Engineer: The target is a DUF86 domain-containing protein from Methanosarcinales: MTQKDRYLSKFERFIREEEFILTHRIEDEVTERALLYALEVAIEISMDIIAMKIRDMGLKVEDDATNIERITREGILSTSEADFLRQMNGVRNFIVHRYNHLDMDIINEALSRIDELKGIIVKIAEY

The starting design is a 68-residue minibinder: MSKKELEKLLRRLQHSLRMYSLMAYFLKSDDDDDDDEEAKKKALKEAEEQQKILTKKIKIVKAEIKAA

Here is the predicted structure of the unmutated complex.
């Protein structure tokens, strides 16, 4: 499997999760669970693409926070794009670890901004 | 649709077009390996079809924004 095949695989999965997010709303426990999963996967793909780009540049892959900082230092992302990624990664961690409770305002905000995430991962992959 | 909503839709369509364009670029690569050539050919055709659809939608949305 080539490096380009790995990006293609990630994009194909992102498209599928994004289509689900754009065509559904949280209406009950079933849609809530499904949308939380789709959001988690979409954000995880974004972190994977960052890690893949860092590796492609011959740099050491670290944790998500460090990877975001490094890709920003390399000039690939603006400070505001990096802040957005940190916010989205925080949402994923919230979902995964189920900290105190789910804040549905935070979840709905993240769902509404999935297209911004798409723009960023394309920008990273194009670099 | 409001102008603000149209502008958000435009950005989403543009991001999608860039994604499919990059996917098409990767699929046209001369990296010959053991991958199924028919699957890559099908995937390329699908990406190019999406580029076509998105290009047309972007033109329409831009015109609606200008008229708004």
């Amino acid at each position: 499997m080539t490096q380009k095949d790995r990006y293609l695989s990630k994009f194909e999965r992102f498209i599928r999760e994004e289509e689900f997010i754009l065509t559904h709303r949280i209406e009950d426990e079933v849609t809530e669970r499904a949308l939380l999963y789709a959001l988690e996967v979409a954000i995880e793909i974004s972190m994977d693409i960052i890690a893949m780009k860092i590796r492609d540049m011959g740099l050491k892959v670290e944790d998500d926070a460090t990877n975001i900082e490094r890709i920003t230092r390399e000039g690939i992302l603006s400070t505001s794009e990096a802040d957005f990624l940190r916010q989205m990664n925080g949402v994923r961690n919230f979902i995964v670890h189920r900290y105190n409770h789910l804040d549905m305002d935070i979840i709905n905000e993240a769902l509404s901004r999935i297209d911004e995430l798409k723009g960023i991962i394309v920008k990273i992959a194009e670099y | 649709m409001s102008k603000k909503e149209l502008e958000k839709l435009l950005r989403r369509l543009q991001h999608s077009l860039r994604m499919y364009s990059l996917m098409a670029y990767f699929l046209k690569s001369d990296d010959d390996d053991d991958d199924d050539e028919e699957a890559k050919k099908k995937a390329l055709k699908e990406a190019e079809e999406q580029q076509k659809i998105l290009t047309k939608k972007i033109k329409i949305v831009k015109a609606e924004i200008k008229a708004a």

How does it sit?

Analyst: All structures and changes in binding here are computed, not measured. The binder's first helix lies across target helices. Its M19, L22, M23 and F26 cover a hydrophobic patch that includes target L8, F11 and I15. At the edges, binder S16 hydrogen-bonds to target K118, and binder R18 forms a salt bridge with target E126. Each variant is compared with the reference, the best design so far.

Engineer: Do the binder substitutions F26→L and Q51→M compromise recognition of the target?

Analyst: Yes, predicted recognition falls sharply. Leucine keeps the ring's contacts with target K4 and L8 but misses Y7. Position 51 makes no steady contact, so lost packing is the likelier cause in this design.

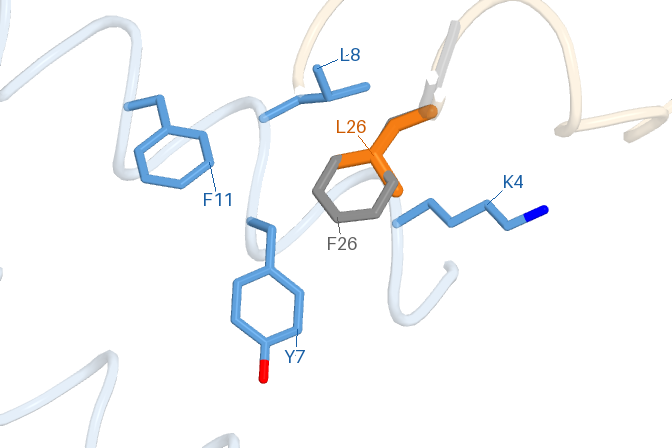
F26→L near target K4, Y7, L8 and F11, with the old side chain gray, the new orange and target residues blue. Only one of the repeated predictions is pictured each time, with dashes for its possible hydrogen bonds; a bond that most other predictions lack is treated as absent in the text.

Engineer: Is the variant with R18→Y, L22→R, F26→D and D31→S predicted to improve on the reference?

Analyst: No, it is a large step backward, with no reliable pose. Charges replace hydrophobic side chains that met target F11 and L8, and the salt bridge to E126 cannot form. Any of these could contribute.

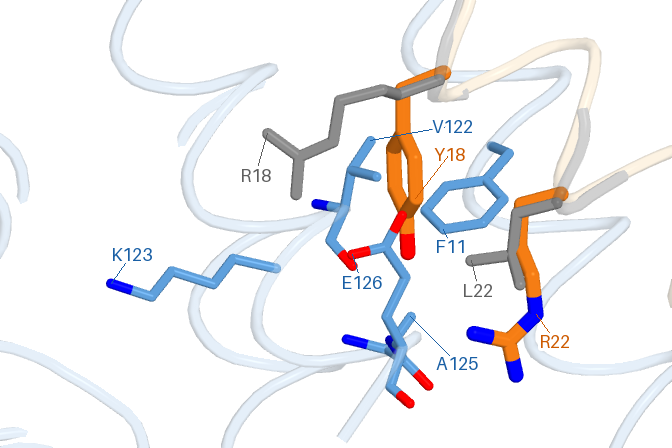
L22→R and R18→Y, laid onto the reference pose, near target F11, V122 and E126.

Engineer: With only K8→E, S16→K, L22→V and D35→K changed, would binding stay the same?

Analyst: No, it is expected to drop steeply, and the placement is uncertain. Lysine at 16 may repel target K118, while the shorter valine may not reach target F11.

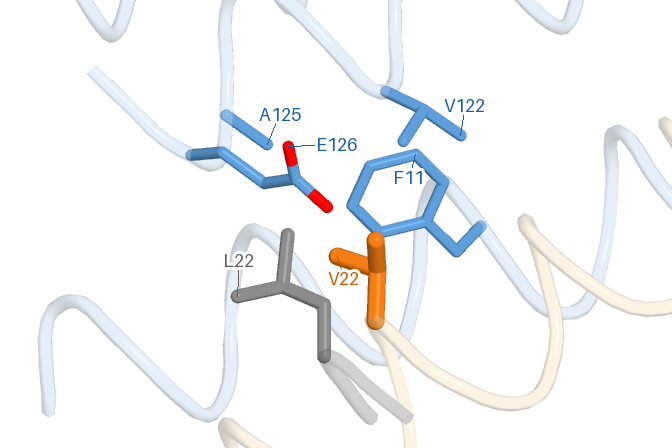
L22→V near target F11, V122, A125 and E126.

Engineer: Do S16→W, M19→K, S29→W and D33→T compromise recognition?

Analyst: Yes, severely in the prediction, which finds no convincing fit. Lysine puts a charge where methionine lay against target F11, I15 and V122, and bulky rings replace serines bonded to target K118 and K4. Their separate effects are unknown.

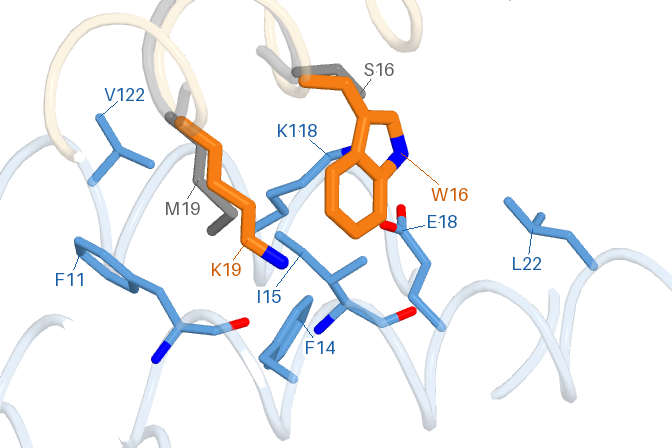
M19→K and S16→W, laid onto the reference pose, near target F11, I15 and K118.

Engineer: Are L22→Q, M23→S and L27→F a predicted improvement?

Analyst: No, they fare far worse, without a dependable pose. Polar side chains at 22 and 23 probably cover target L8, F11 and I15 poorly.

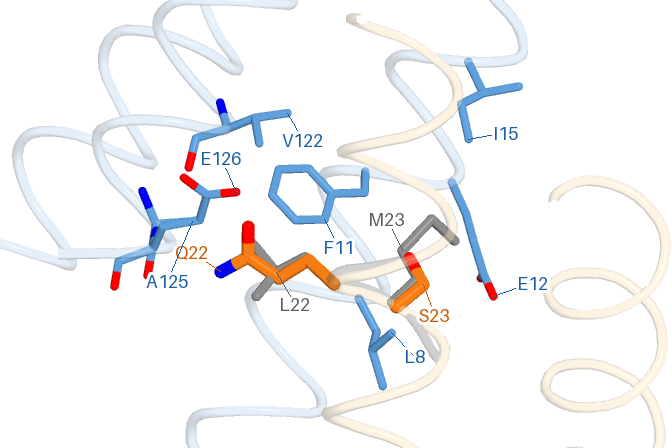
L22→Q and M23→S, laid onto the reference pose, near target L8, F11 and I15.

Engineer: If F26→L and S29→T were the only differences, would binding hold steady?

Analyst: No, predicted binding decreases greatly. Leucine again misses target Y7. Threonine keeps serine's hydrogen bonding to target K4 and adds a backbone bond, and binder R11 pairs with target D115, but these apparently do not compensate.

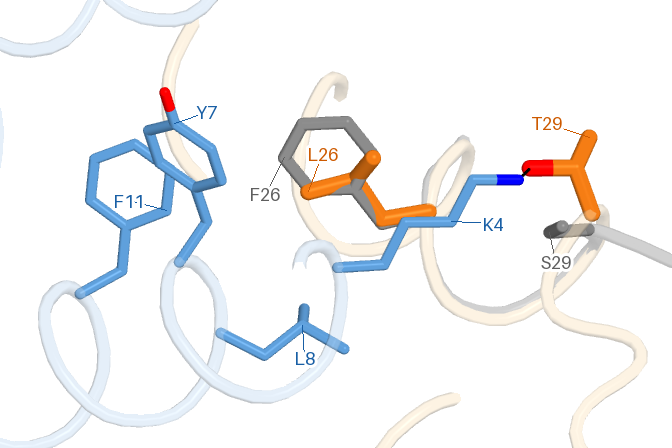
F26→L and S29→T near target K4, Y7 and L8.

Engineer: Do H15→R, M19→L, D30→N and E37→P compromise recognition?

Analyst: No, predicted recognition improves, and this becomes the reference. Histidine bonded to the backbone of target D115; arginine forms a salt bridge with its side chain and also touches E116, a plausible match for this acidic edge. Leucine keeps most of methionine's packing, positions 30 and 37 make no steady contact, and binder K8 loses its bond to target S112. No single substitution can be credited.

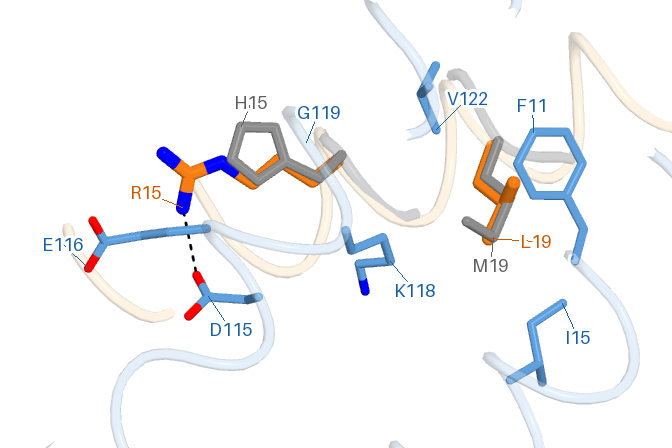
M19→L and H15→R near target F11, I15, D115 and E116.

Engineer: Is R12→H with K52→V expected to beat that reference?

Analyst: No, it is a step backward. Histidine gains a hydrogen bond to target D115 but loses arginine's packing against target L22. Position 52 lies off the interface, and the contacts leave the cause unsettled.

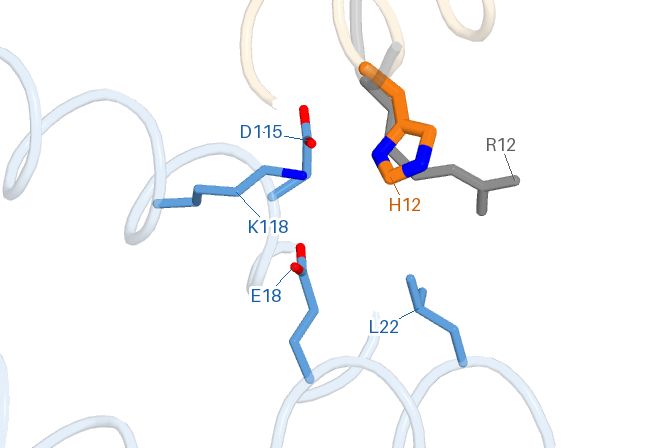
R12→H near target L22, D115 and K118.

Engineer: Would S29→T, A47→Y and A63→V leave binding unchanged?

Analyst: No, modelled binding increases, so all are carried forward. Tyrosine reaches from the second helix to hydrogen-bond with target E12, which alanine cannot do. Threonine again adds a backbone bond to target K4, and V63 makes no steady contact. The new bonds may outweigh a lost salt bridge between binder K40 and target D5.

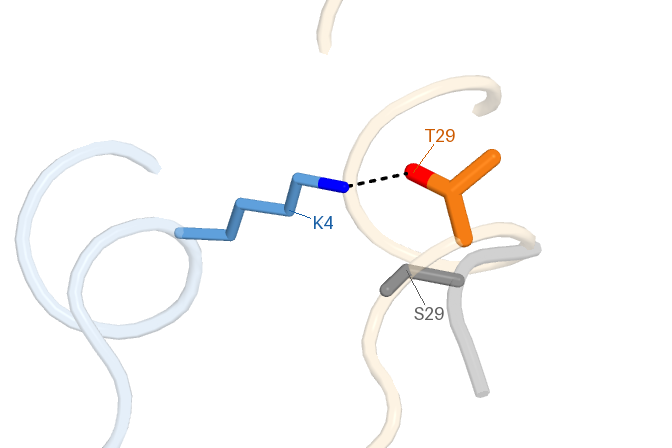
S29→T beside target K4.

Engineer: Do L27→T and D32→N compromise recognition?

Analyst: No, the prediction improves, making this the reference. Aspartate sat near the like-charged target D5, whereas neutral asparagine hydrogen-bonds to it, plausibly relieving repulsion. Threonine gives up most of leucine's contact with target L8, while binder L22 and N30 gain packing on target V122 and K4, respectively.

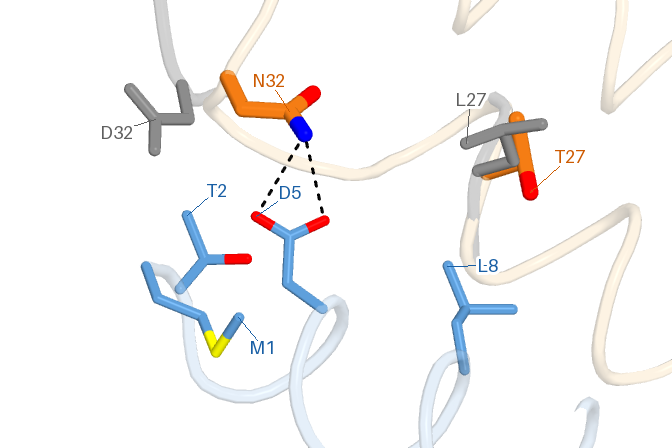
D32→N and L27→T near target T2, D5 and L8.

Engineer: Are R12→H and A43→Q a predicted improvement?

Analyst: No, they come out roughly equal, so the reference stays. Histidine trades packing on target L22 for hydrogen bonds to target D115 and K118, perhaps an even exchange. Glutamine only grazes target E12.

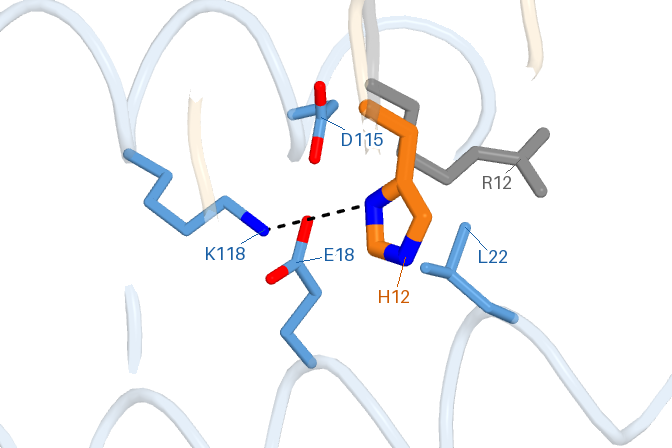
R12→H near target L22, D115 and K118.

Engineer: With just R12→H, S16→T, P37→E and K57→Q, would binding remain the same?

Analyst: Yes, about the same in the model, and none is kept. Histidine makes the same trade, and threonine preserves the hydroxyl's bond to target K118. Positions 37 and 57 stay off the interface, though binder N32 loses its bond to target D5.

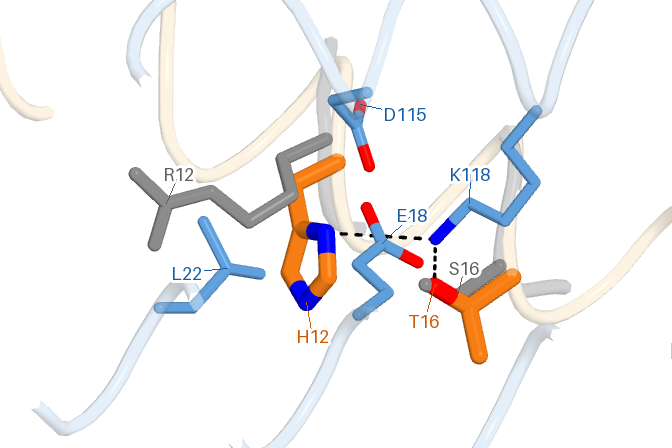
R12→H and S16→T near target D115 and K118.

Engineer: Do M23→L, F26→N, N30→V and Y47→E compromise recognition?

Analyst: Yes, predicted recognition falls heavily, with no trustworthy pose. Asparagine removes a hydrophobic side chain from target Y7 and L8, valine cannot supply the amide's bonds to target T2 and D5, and glutamate may repel target E12.

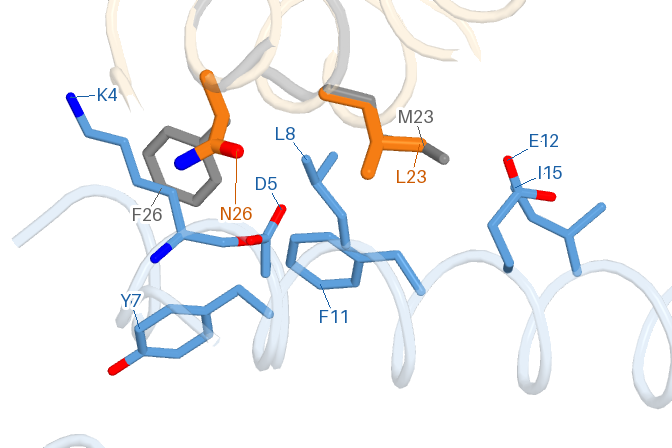
F26→N and M23→L, laid onto the reference pose, near target Y7, L8 and F11.

Engineer: Is the K8→M, R15→K, L19→A and F26→W variant predicted to be better?

Analyst: No, it is worse. Lysine retains the salt bridge to target D115, tryptophan keeps the ring's contacts and adds target F11, and position 8 had little contact to lose. Alanine, however, no longer reaches target I15, K118 or V122, making that gap a likely contributor.

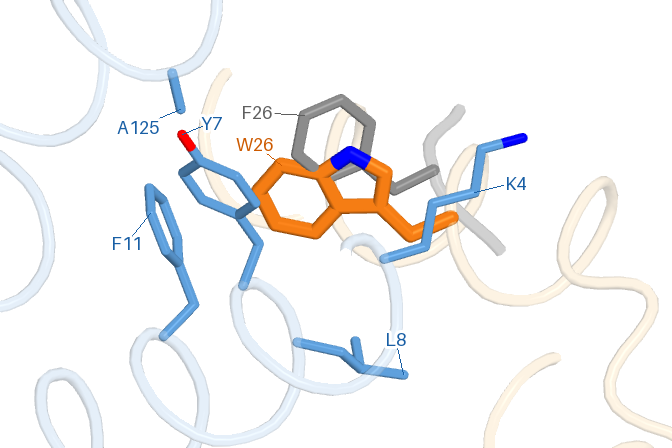
F26→W near target K4, Y7, L8, F11 and A125.

Engineer: If R12→H, R18→A and F26→L were the only differences, would binding stay the same?

Analyst: Yes, predicted binding is about level, and the reference stands. Histidine again bonds to target D115 and K118. Alanine gives up the salt bridge to target E126, and leucine exchanges target Y7 and A125 for F11. Contacts do not fully explain why F26→L is tolerated here; perhaps the bonds gained since the start make the ring less necessary.

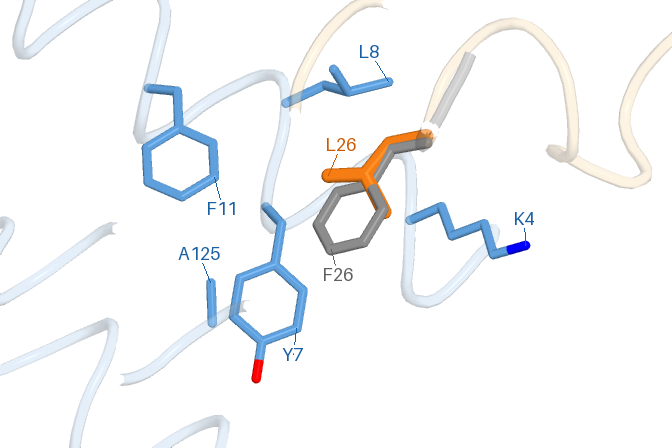
F26→L near target Y7, L8, F11 and A125.

Engineer: Do S16→L and Y47→F compromise recognition?

Analyst: Yes, the predicted loss is large. Each removes a hydroxyl: leucine touches target K118 without hydrogen bonding, and phenylalanine merely brushes target E12. These charged partners seem to prefer polar groups, though either substitution could dominate.

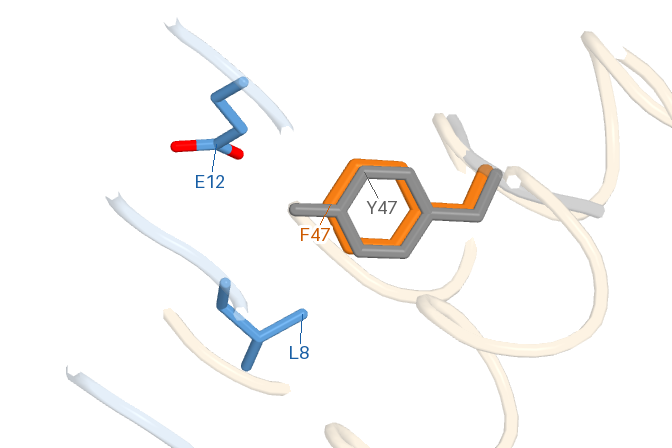
Y47→F near target L8 and E12.

Engineer: Are R18→K, L19→H and N30→E expected to improve on the reference?

Analyst: No, they are a major step backward, with no clear placement. Polar histidine may suit target F11 and I15 poorly, and glutamate brings negative charge toward target D5.

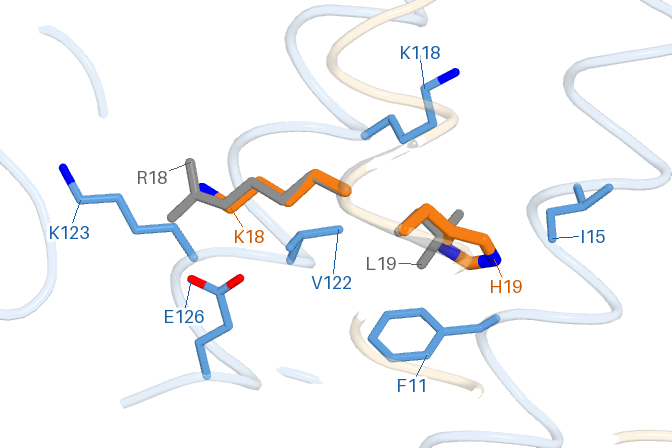
L19→H and R18→K, laid onto the reference pose, near target F11, I15 and E126.

Engineer: Would K8→H, R18→Q, Y20→W and F26→I leave binding as it is?

Analyst: No, predicted binding drops sharply, and the pose is unresolved. Tryptophan may crowd target I15, and branched isoleucine may fit the ring's site badly. Losing the E126 salt bridge was tolerated earlier, so it seems an insufficient explanation.

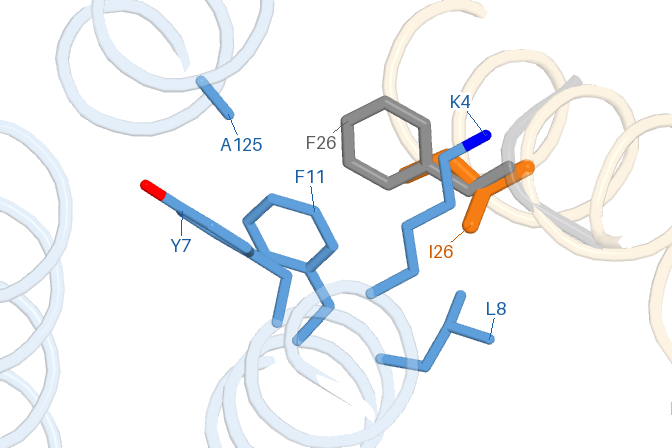
F26→I near target K4, Y7, L8 and F11.

Engineer: Do S16→E, M23→R and D31→H compromise recognition?

Analyst: Yes, the prediction is far worse and yields no credible pose. Arginine replaces methionine against target L8, F11 and I15, where burying a charge is probably costly, and position 16 loses its hydroxyl.

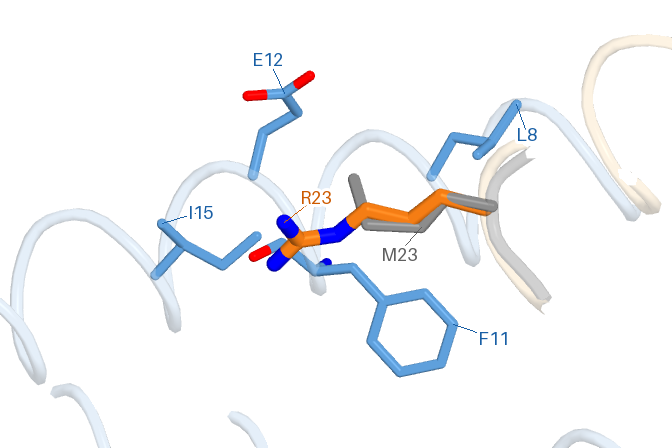
M23→R, laid onto the reference pose, near target L8, F11, E12 and I15.

Engineer: Which design is best overall?

Analyst: The reference carrying H15→R, M19→L, L27→T, S29→T, D30→N, D32→N, E37→P, A47→Y and A63→V. It is predicted to bind far better than the start, with a confidently modelled interface: MSKKELEKLLRRLQRSLRLYSLMAYFTKTNDNDDDDPEAKKKALKEYEEQQKILTKKIKIVKVEIKAA

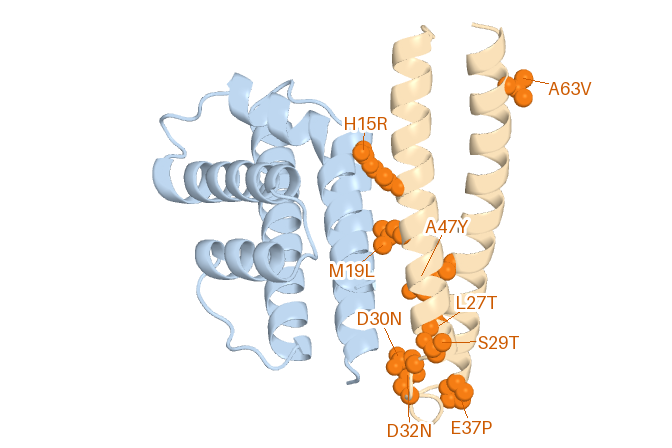
The final complex, with the target pale blue, the binder pale orange and side chains that differ from the start as orange spheres.

Engineer: What does this target want from a binder?

Analyst: The predictions favor substantial hydrophobic side chains at binder positions 19, 22, 23 and 26, covering the patch around target F11. An aromatic ring at 26 is the safer choice, although leucine can be tolerated.

Around that core, they favor arginine at binder 15 for target D115, a small hydroxyl side chain at 16 for K118, threonine at 29 for K4, neutral amides at 30 and 32 near D5, and tyrosine at 47 for E12. Binder positions 12 and 18 appear more forgiving. Most of these preferences are inferred from grouped substitutions. The predictions argue against charged, polar or tiny side chains in the core, acidic ones facing target D5 or E12, and removing the hydroxyls at binder 16 and 47 together.